The target was a DUF4258 domain-containing protein from Archaea, possibly a single domain of the full protein.

Target sequence: MKIIFTEHAEKQIRERKIEKRLIEETIKYADKTRKAGKNKYYVCKKVNGFSIEVVYIRENYIKVITVYPV

Starting nanobody (VHH), numbered sequentially along the chain: QVQLVETGGGLVQAGGSLRLSCATSGFIFSLYTMGWYRQAPGKERELVASISSDGSADYADSVKGRFTISRDNAKNTISLEMNSLKPDDTAVYYCNIAIKGINIGGNWGQGTQVTVSS

In silico complex, binder last:
């Protein structure tokens, strides 16, 4: 499945120092997943002591909308 | 579990140099931007240097030009070369994952004390 990033997501990744590989791992091996609406997903991955949440839209590809620590 | 072990601290005169090392385990090191933090008595812990998995480094203004962060993804380690040390650099130094705005909670190593005498 192809993963692309919006310009907003790219900016957040750079500013927050979140590696794209971590986002990809979070989508692939999420600890928690929540669906909102018809194709919007909130996925969370926890490493001992911290978590991130990735918000993406799923179509024929995955479009990452935003990412933030939680 | 995640382990972070800092070494290399000590007592040094102002203008001197030290090199800190951090050994990590319990997580996939190459997925994370890593950083060195410091905490002086009575102050908040602050990030002083960070390094992405591809080696891009970023520094706090107070240490720019004096400190150099590096990483070795094969050994899961990061280092901090500290030159032109000042008394204001006196602190306990810690390594950890360096994601802005993250709450790391209680997952810190013991740290390594750096004391810079005048």
């Amino acid at each position: 499945m192809k993963i692309i990033f919006t310009e907003h997501a790219e900016k957040q990744i750079r500013e927050r120092k979140i590696e794209k590989r971590l986002i990809e791992e979070t989508i692939k091996y999420a600890d928690k997943t929540r669906k909102a609406g018809k194709n919007k997903y909130y996925v969370c991955k926890k490493v001992n002591g911290f978590s991130i949440e990735v918000v993406y839209i799923r179509e024929n590809y995955i479009k990452v909308i935003t990412v933030y620590p939680v | 579990q995640v382990q972070l072990v800092e070494t290399g601290g000590g007592l040094v005169q102002a203008g001197g140099s030290l090199r800190l090392s951090c050994a990590t385990s319990g997580f996939i090191f190459s997925l994370y931007t890593m950083g060195w933090y410091r905490q002086a008595p009575g102050k908040e812990r602050e990030l002083v240097a960070s390094i992405s998995s591809d080696g891009s480094a970023d520094y706090a203004d107070s240490v720019k030009g004096r400190f150099t962060i590096s990483r070795d993804n094969a050994k899961n380690t990061i280092s901090l070369e500290m030159n032109s040390l000042k008394p204001d650099d006196t602190a306990v130094y810690y390594c950890n994952i360096a994601i802005k705005g993250i709450n790391i909670g209680g997952n810190w190593g013991q740290g390594t004390q750096v004391t810079v005498s005048s």

Every structure, and every gain, loss or tie described here, was computed rather than measured.

In the first step, Gly101Arg was introduced into CDR3, and predicted engagement of the target waned. The glycine had only grazed target Pro69, whereas the arginine lay close to target Arg16. Repulsion between the two positive side chains probably outweighed a new hydrogen bond from binder Asn107 to target Asn48. The starting design remained the running best.

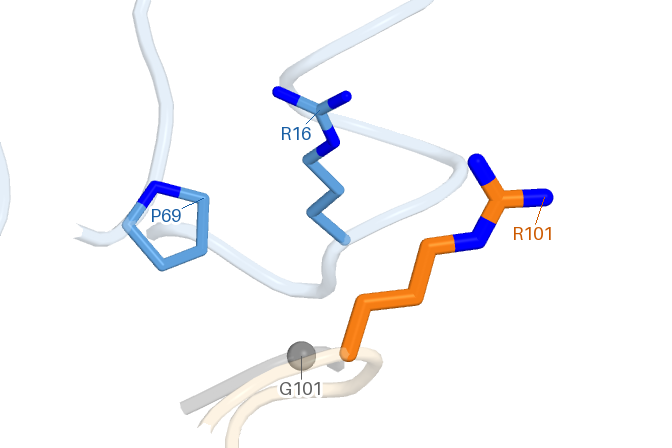
Gly101Arg beside target Arg16 and Pro69, with the old side chain in gray, the new one in orange and target residues in blue. Dashes in these pictures mark polar contacts in a single prediction; the text follows the consensus of the predictions, so the two can differ.

The Lys100Val variant, also in CDR3, gained affinity in the model. Both lysine and valine packed against target Arg16 and formed a backbone-to-backbone hydrogen bond with it, while binder Tyr32 lost its contact with target Val47. The benefit may have come from removing a positive charge beside Arg16, and from valine's preference for an extended backbone. This variant became the running best.

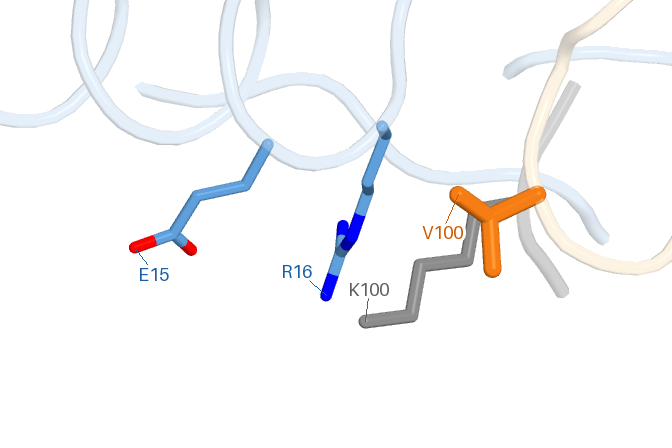
Lys100Val with target Glu15 and Arg16.

Thr33Arg+Val100Ile seemed to diminish predicted affinity. In CDR1, Thr33 had made two hydrogen bonds to target Glu19, one through its own backbone; arginine lost both and kept only the packing against target Lys17, a residue of like charge. Ile100 preserved the Arg16 contacts and also reached Lys17. Binder Ser50 lost its hold on Lys17, while new contacts formed with target Val47 and Asn48. Position 33 was the likelier cause, although the edits were not separated, and neither was kept.

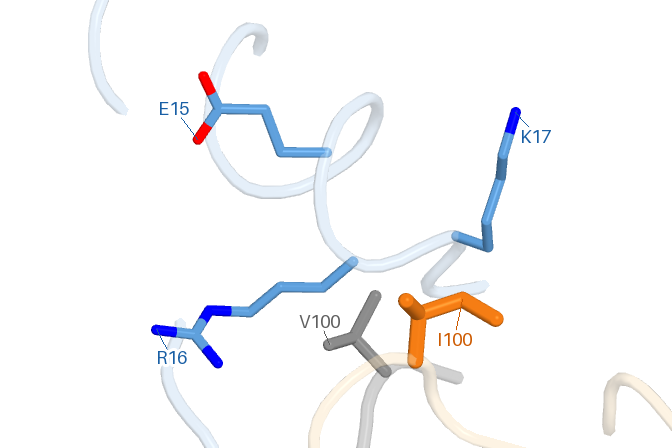
Val100Ile with target Glu15, Arg16 and Lys17.

With Ser30Thr+Ile102Val, affinity for the target was expected to increase. Ser30 in CDR1 had been at the margin of target Arg21, and Thr30 formed a hydrogen bond to it through the binder backbone. In CDR3, the smaller Val102 covered target Phe50 and Pro69 as isoleucine had. The added bond offered a plausible explanation, but the gain could be assigned only to the pair. Both edits joined Val100 in the running best.

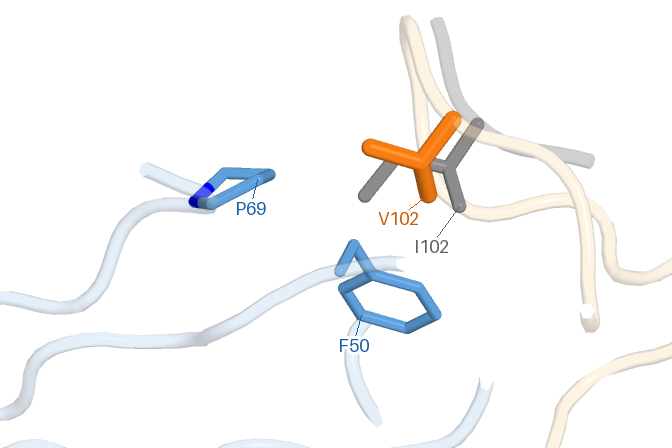
Ile102Val with target Phe50 and Pro69.

The computed verdict on Ser53Lys+Asn103His was detrimental. Ser53 in CDR2 had bonded to target Glu19 through both its backbone and its hydroxyl. Lysine kept the backbone bond but merely packed against the glutamate, forming no salt bridge, and it may have been unwelcome so near target Arg21. Position 103 in CDR3 only skimmed target Asn48 and Phe50 with either side chain. The pair was dropped.

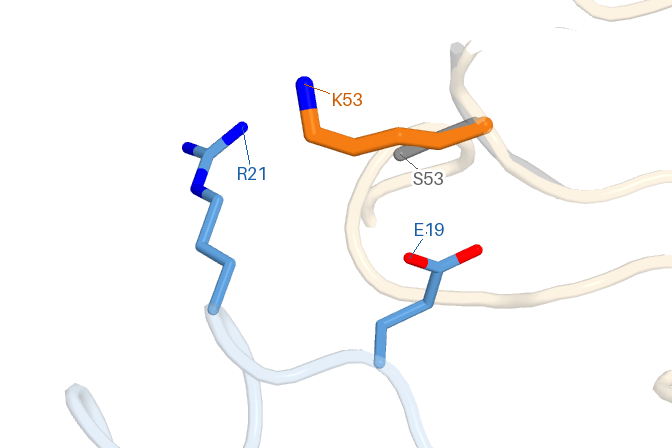
Ser53Lys with target Glu19 and Arg21.

Predicted engagement of the target by the Ser53Thr variant persisted essentially unchanged. Threonine retained a hydroxyl and reproduced both hydrogen bonds to target Glu19, and its extra methyl group found no new partner. The running best kept its serine.

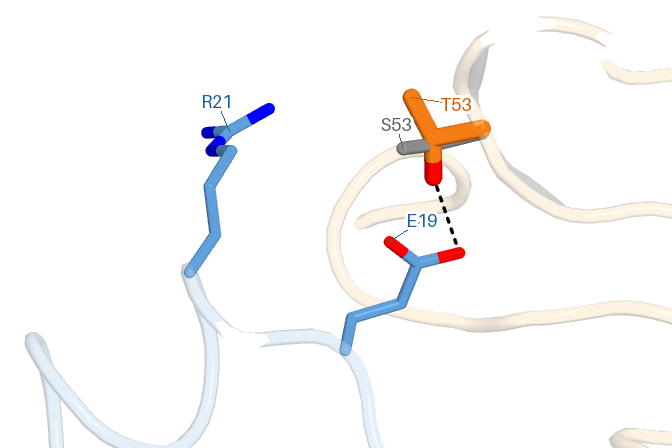
Ser53Thr with target Glu19 and Arg21.

The Tyr32Phe variant roughly kept its modelled affinity. Tyrosine at this CDR1 position had packed against target Leu22, and phenylalanine contacted both Leu22 and Val47. The ring, rather than the hydroxyl, therefore appeared to be the useful part against these aliphatic side chains. The edit was not carried forward.

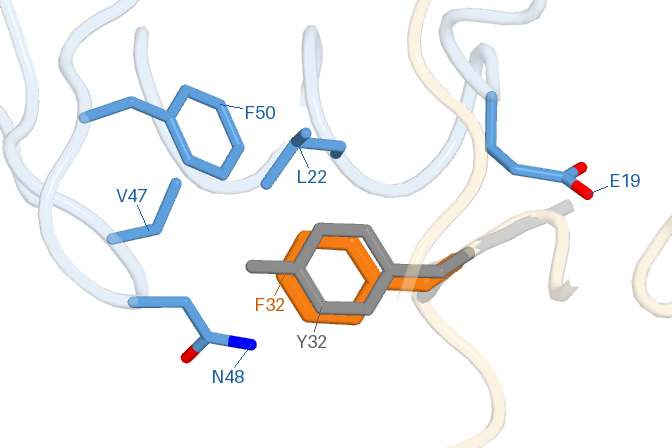
Tyr32Phe with target Glu19, Leu22, Val47, Asn48 and Phe50.

Gly26Asp+Leu31Phe, both in CDR1, seemed to diminish predicted affinity sharply. Gly26 had brushed target Asn48, and aspartate made no lasting contact. Phe31 met the same target residues as leucine: Arg21, Leu22 and Glu25. Elsewhere, binder Leu47 and Ser50 stopped packing against target Lys17 and binder Val102 left target Pro69, although binder Ile28, Thr33 and Val100 picked up contacts. Losing a flexible glycine or adding a bulky ring could have shifted the loop, but the contacts did not clearly account for so large a drop. Both edits were discarded.

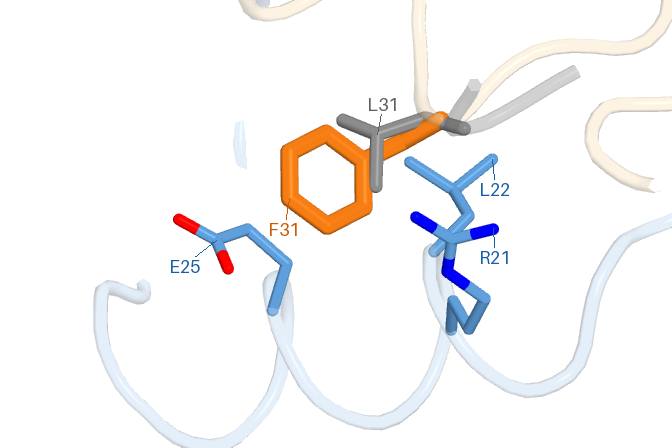
Leu31Phe with target Arg21, Leu22 and Glu25.

With Tyr32Arg+Gly105Leu, affinity was expected to decrease steeply. The variant could not be placed reliably on the target, so its contacts were unknown. In the running best, Tyr32 rested on target Leu22, and Gly105 in CDR3 made a backbone-to-backbone hydrogen bond with target Asn48. A charge on the hydrophobic patch or a side chain crowding that backbone pairing could each have been disruptive. Neither edit was retained.

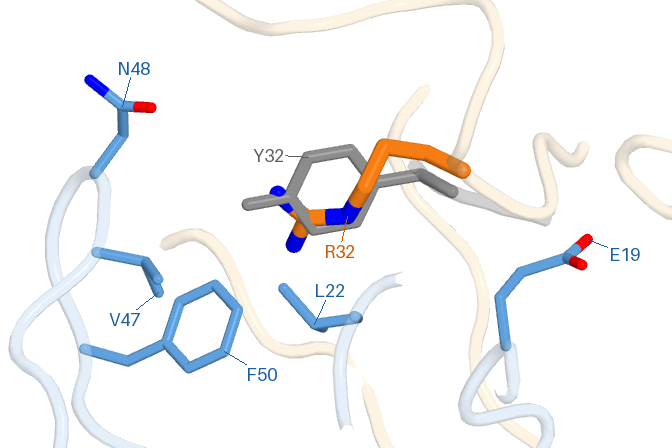
Tyr32Arg, with the variant laid onto the earlier design's pose, near target Glu19, Leu22, Val47, Asn48 and Phe50.

The computed verdict on Ser53Tyr was beneficial. Tyrosine gave up the side-chain hydrogen bond to target Glu19, kept the backbone bond and packed against target Arg21. An aromatic ring can lie favorably along an arginine side chain, and this contact probably more than repaid the lost bond. Tyr53 was added to the running best.

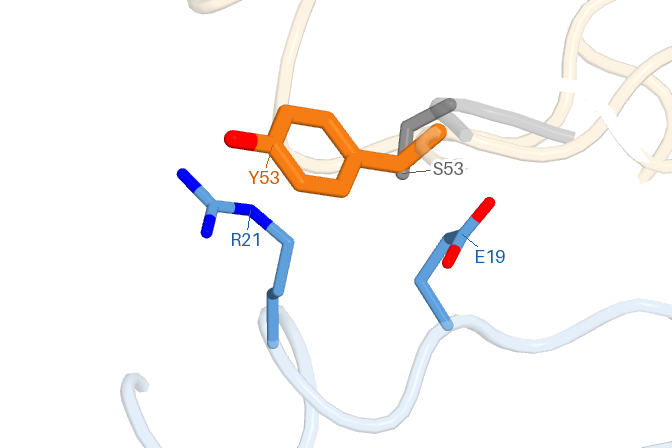
Ser53Tyr with target Glu19 and Arg21.

Predicted engagement by the Thr33Pro variant waned markedly. Proline packed against target Lys17 and Glu19, but with neither a backbone NH nor a hydroxyl it could make neither of threonine's hydrogen bonds to Glu19. Binder Ser50 also lost its hydrogen bond to Lys17. As with the earlier arginine, packing apparently could not replace the polar contacts, and proline may also have strained the backbone. Thr33 stayed.

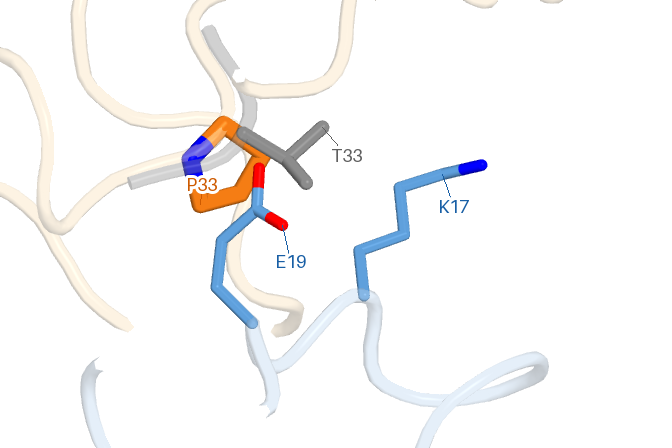
Thr33Pro with target Lys17 and Glu19.

The Phe27Gln variant lost affinity in the model. Phe27 in CDR1 had scarcely reached target Asn48, whereas glutamine packed against target Val47, and binder Ile28 and Tyr32 gained contacts in the same area. However, binder Thr33 lost its backbone bond to target Glu19, binder Leu47 left target Lys17, and binder Ile99 left target Phe50. The phenylalanine may have supported the loop's shape, so that replacing it traded central contacts for peripheral ones. The edit was set aside.

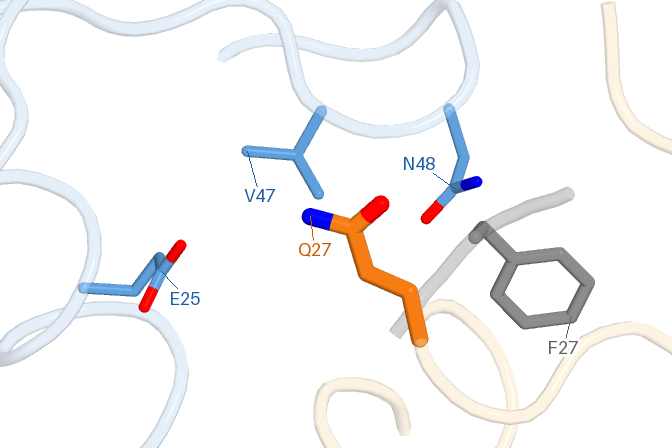
Phe27Gln, with the old binder laid onto the new pose, near target Glu25, Val47 and Asn48.

Ser52Tyr, in CDR2, seemed to leave predicted affinity intact. Serine had made only glancing contact with target Glu19, and tyrosine packed against it. Binder Thr33 meanwhile exchanged both of its bonds to Glu19 for one to the backbone of target Lys17. The gains and losses appeared to cancel, suggesting that the Thr33 bonds to Glu19 could be compensated for. The running best was unchanged.

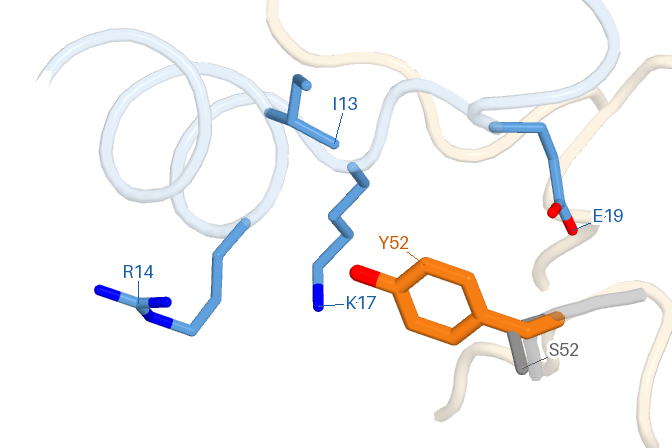
Ser52Tyr with target Ile13, Arg14, Lys17 and Glu19.

With Leu31Met+Tyr53Trp, affinity was expected to stay about where it was. Methionine kept leucine's contacts with target Arg21 and Glu25 but lost Leu22. Tryptophan preserved the backbone bond to target Glu19 and the packing on Arg21, and added packing against Glu19. This was consistent with an aromatic residue suiting position 53, although opposing effects of the two edits could not be excluded. Neither was adopted.

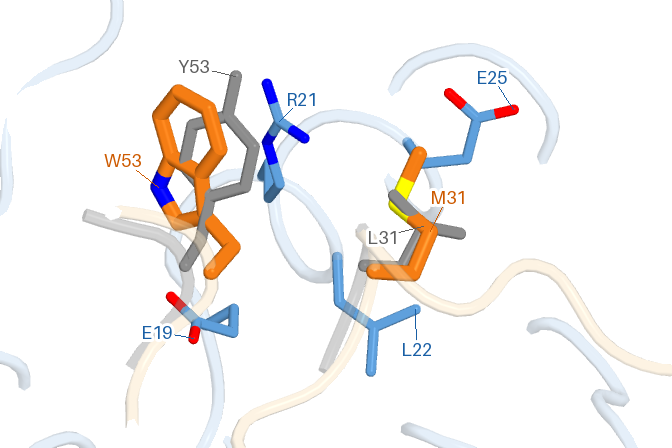
Leu31Met+Tyr53Trp with target Glu19, Arg21, Leu22 and Glu25.

The computed verdict on Tyr53Arg was detrimental. Arginine retained the backbone bond to target Glu19 and still packed against target Arg21, but it now set one positive charge beside another. Binder Thr30 also lost its backbone bond to Arg21. Together with the earlier lysine variant, this suggested that Arg21 mattered more than Glu19 in deciding which charge the position tolerated. Tyr53 was kept.

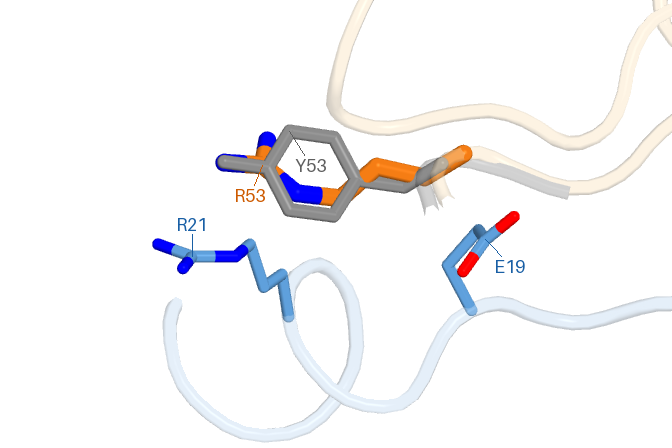
Tyr53Arg with target Glu19 and Arg21.

Predicted engagement by the Ile99Trp variant waned. Ile99 in CDR3 had packed against target Ile18 and Phe50; tryptophan kept Phe50 but exchanged Ile18 for target Leu22 and Ile52. Binder Val102 came off Phe50, binder Ile104 came off target Asn48, and binder Thr33 lost its backbone bond to target Glu19. New contacts from binder Tyr32, Thr33 and Asn96 evidently did not compensate. The indole was probably too large to fit without displacing its neighbors, and it was not retained.

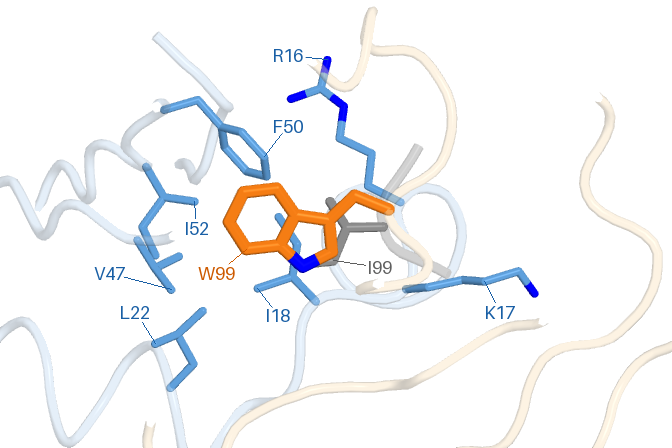
Ile99Trp with target Arg16, Lys17, Ile18, Leu22, Val47, Phe50 and Ile52.

The Ala98Glu variant, in CDR3, lost modelled affinity. Like alanine, glutamate packed against target Lys17, but it formed no salt bridge despite the opposite charges. Binder Leu47 and Ser50 each lost a contact with that lysine, and Thr33 lost its backbone bond to target Glu19, while Tyr32, Thr33 and Asn96 gained the same contacts as in the preceding step. The longer, charged side chain probably disturbed an already well-occupied site around Lys17. Ala98 stayed.

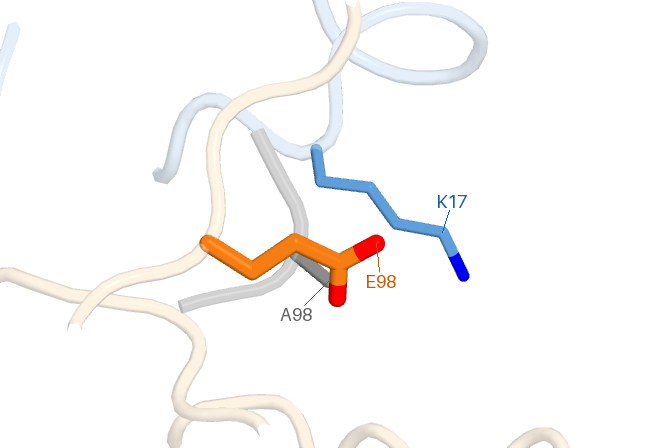
Ala98Glu with target Lys17.

The best design overall carried Ser30Thr+Ser53Tyr+Lys100Val+Ile102Val. It was predicted to bind far better than the starting nanobody, with moderate confidence in the modelled interface.

Final sequence: QVQLVETGGGLVQAGGSLRLSCATSGFIFTLYTMGWYRQAPGKERELVASISYDGSADYADSVKGRFTISRDNAKNTISLEMNSLKPDDTAVYYCNIAIVGVNIGGNWGQGTQVTVSS

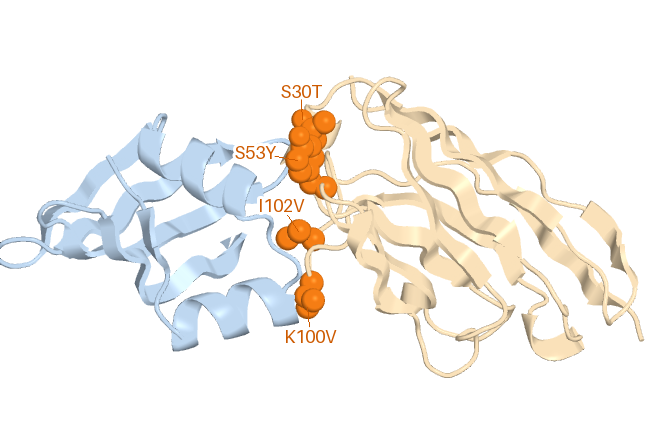
The whole final complex, with the target in pale blue, the binder in pale orange and the side chains that differ from the start as orange spheres.

The predictions favored a binder that combined polar contacts around target Lys17 and Glu19 with compact hydrophobic packing nearby. Lys17 was held by a salt bridge from binder Asp58, a hydrogen bond from Ser50 and packing from Thr33, Leu47 and a small Ala98. Glu19 was served by the backbone and hydroxyl of binder Thr33 and by the backbone at position 53. Target Arg21 was best met by an aromatic side chain at 53, together with the backbone of Thr30 and packing from Leu31.

On the hydrophobic side, the models favored an aromatic ring at binder position 32 against target Leu22, and moderately sized aliphatic residues at 97, 99 and 102 against target Phe50, with 99 also reaching Ile18 and 102 reaching Pro69. Backbone pairing flanked this patch, between an uncharged Val100 and target Arg16 and between Gly105 and target Asn48.

The predictions disfavored positive charge near target Arg16 or Arg21, proline at binder position 33, a bulky ring at 99, glutamate at 98 and glutamine in place of Phe27. Arginine at 33 and the pairs Gly26Asp+Leu31Phe and Tyr32Arg+Gly105Leu also warranted caution, although their individual effects were not resolved. New contacts with target Val47 or Asn48 did not rescue variants that loosened the hold on Lys17 and Glu19.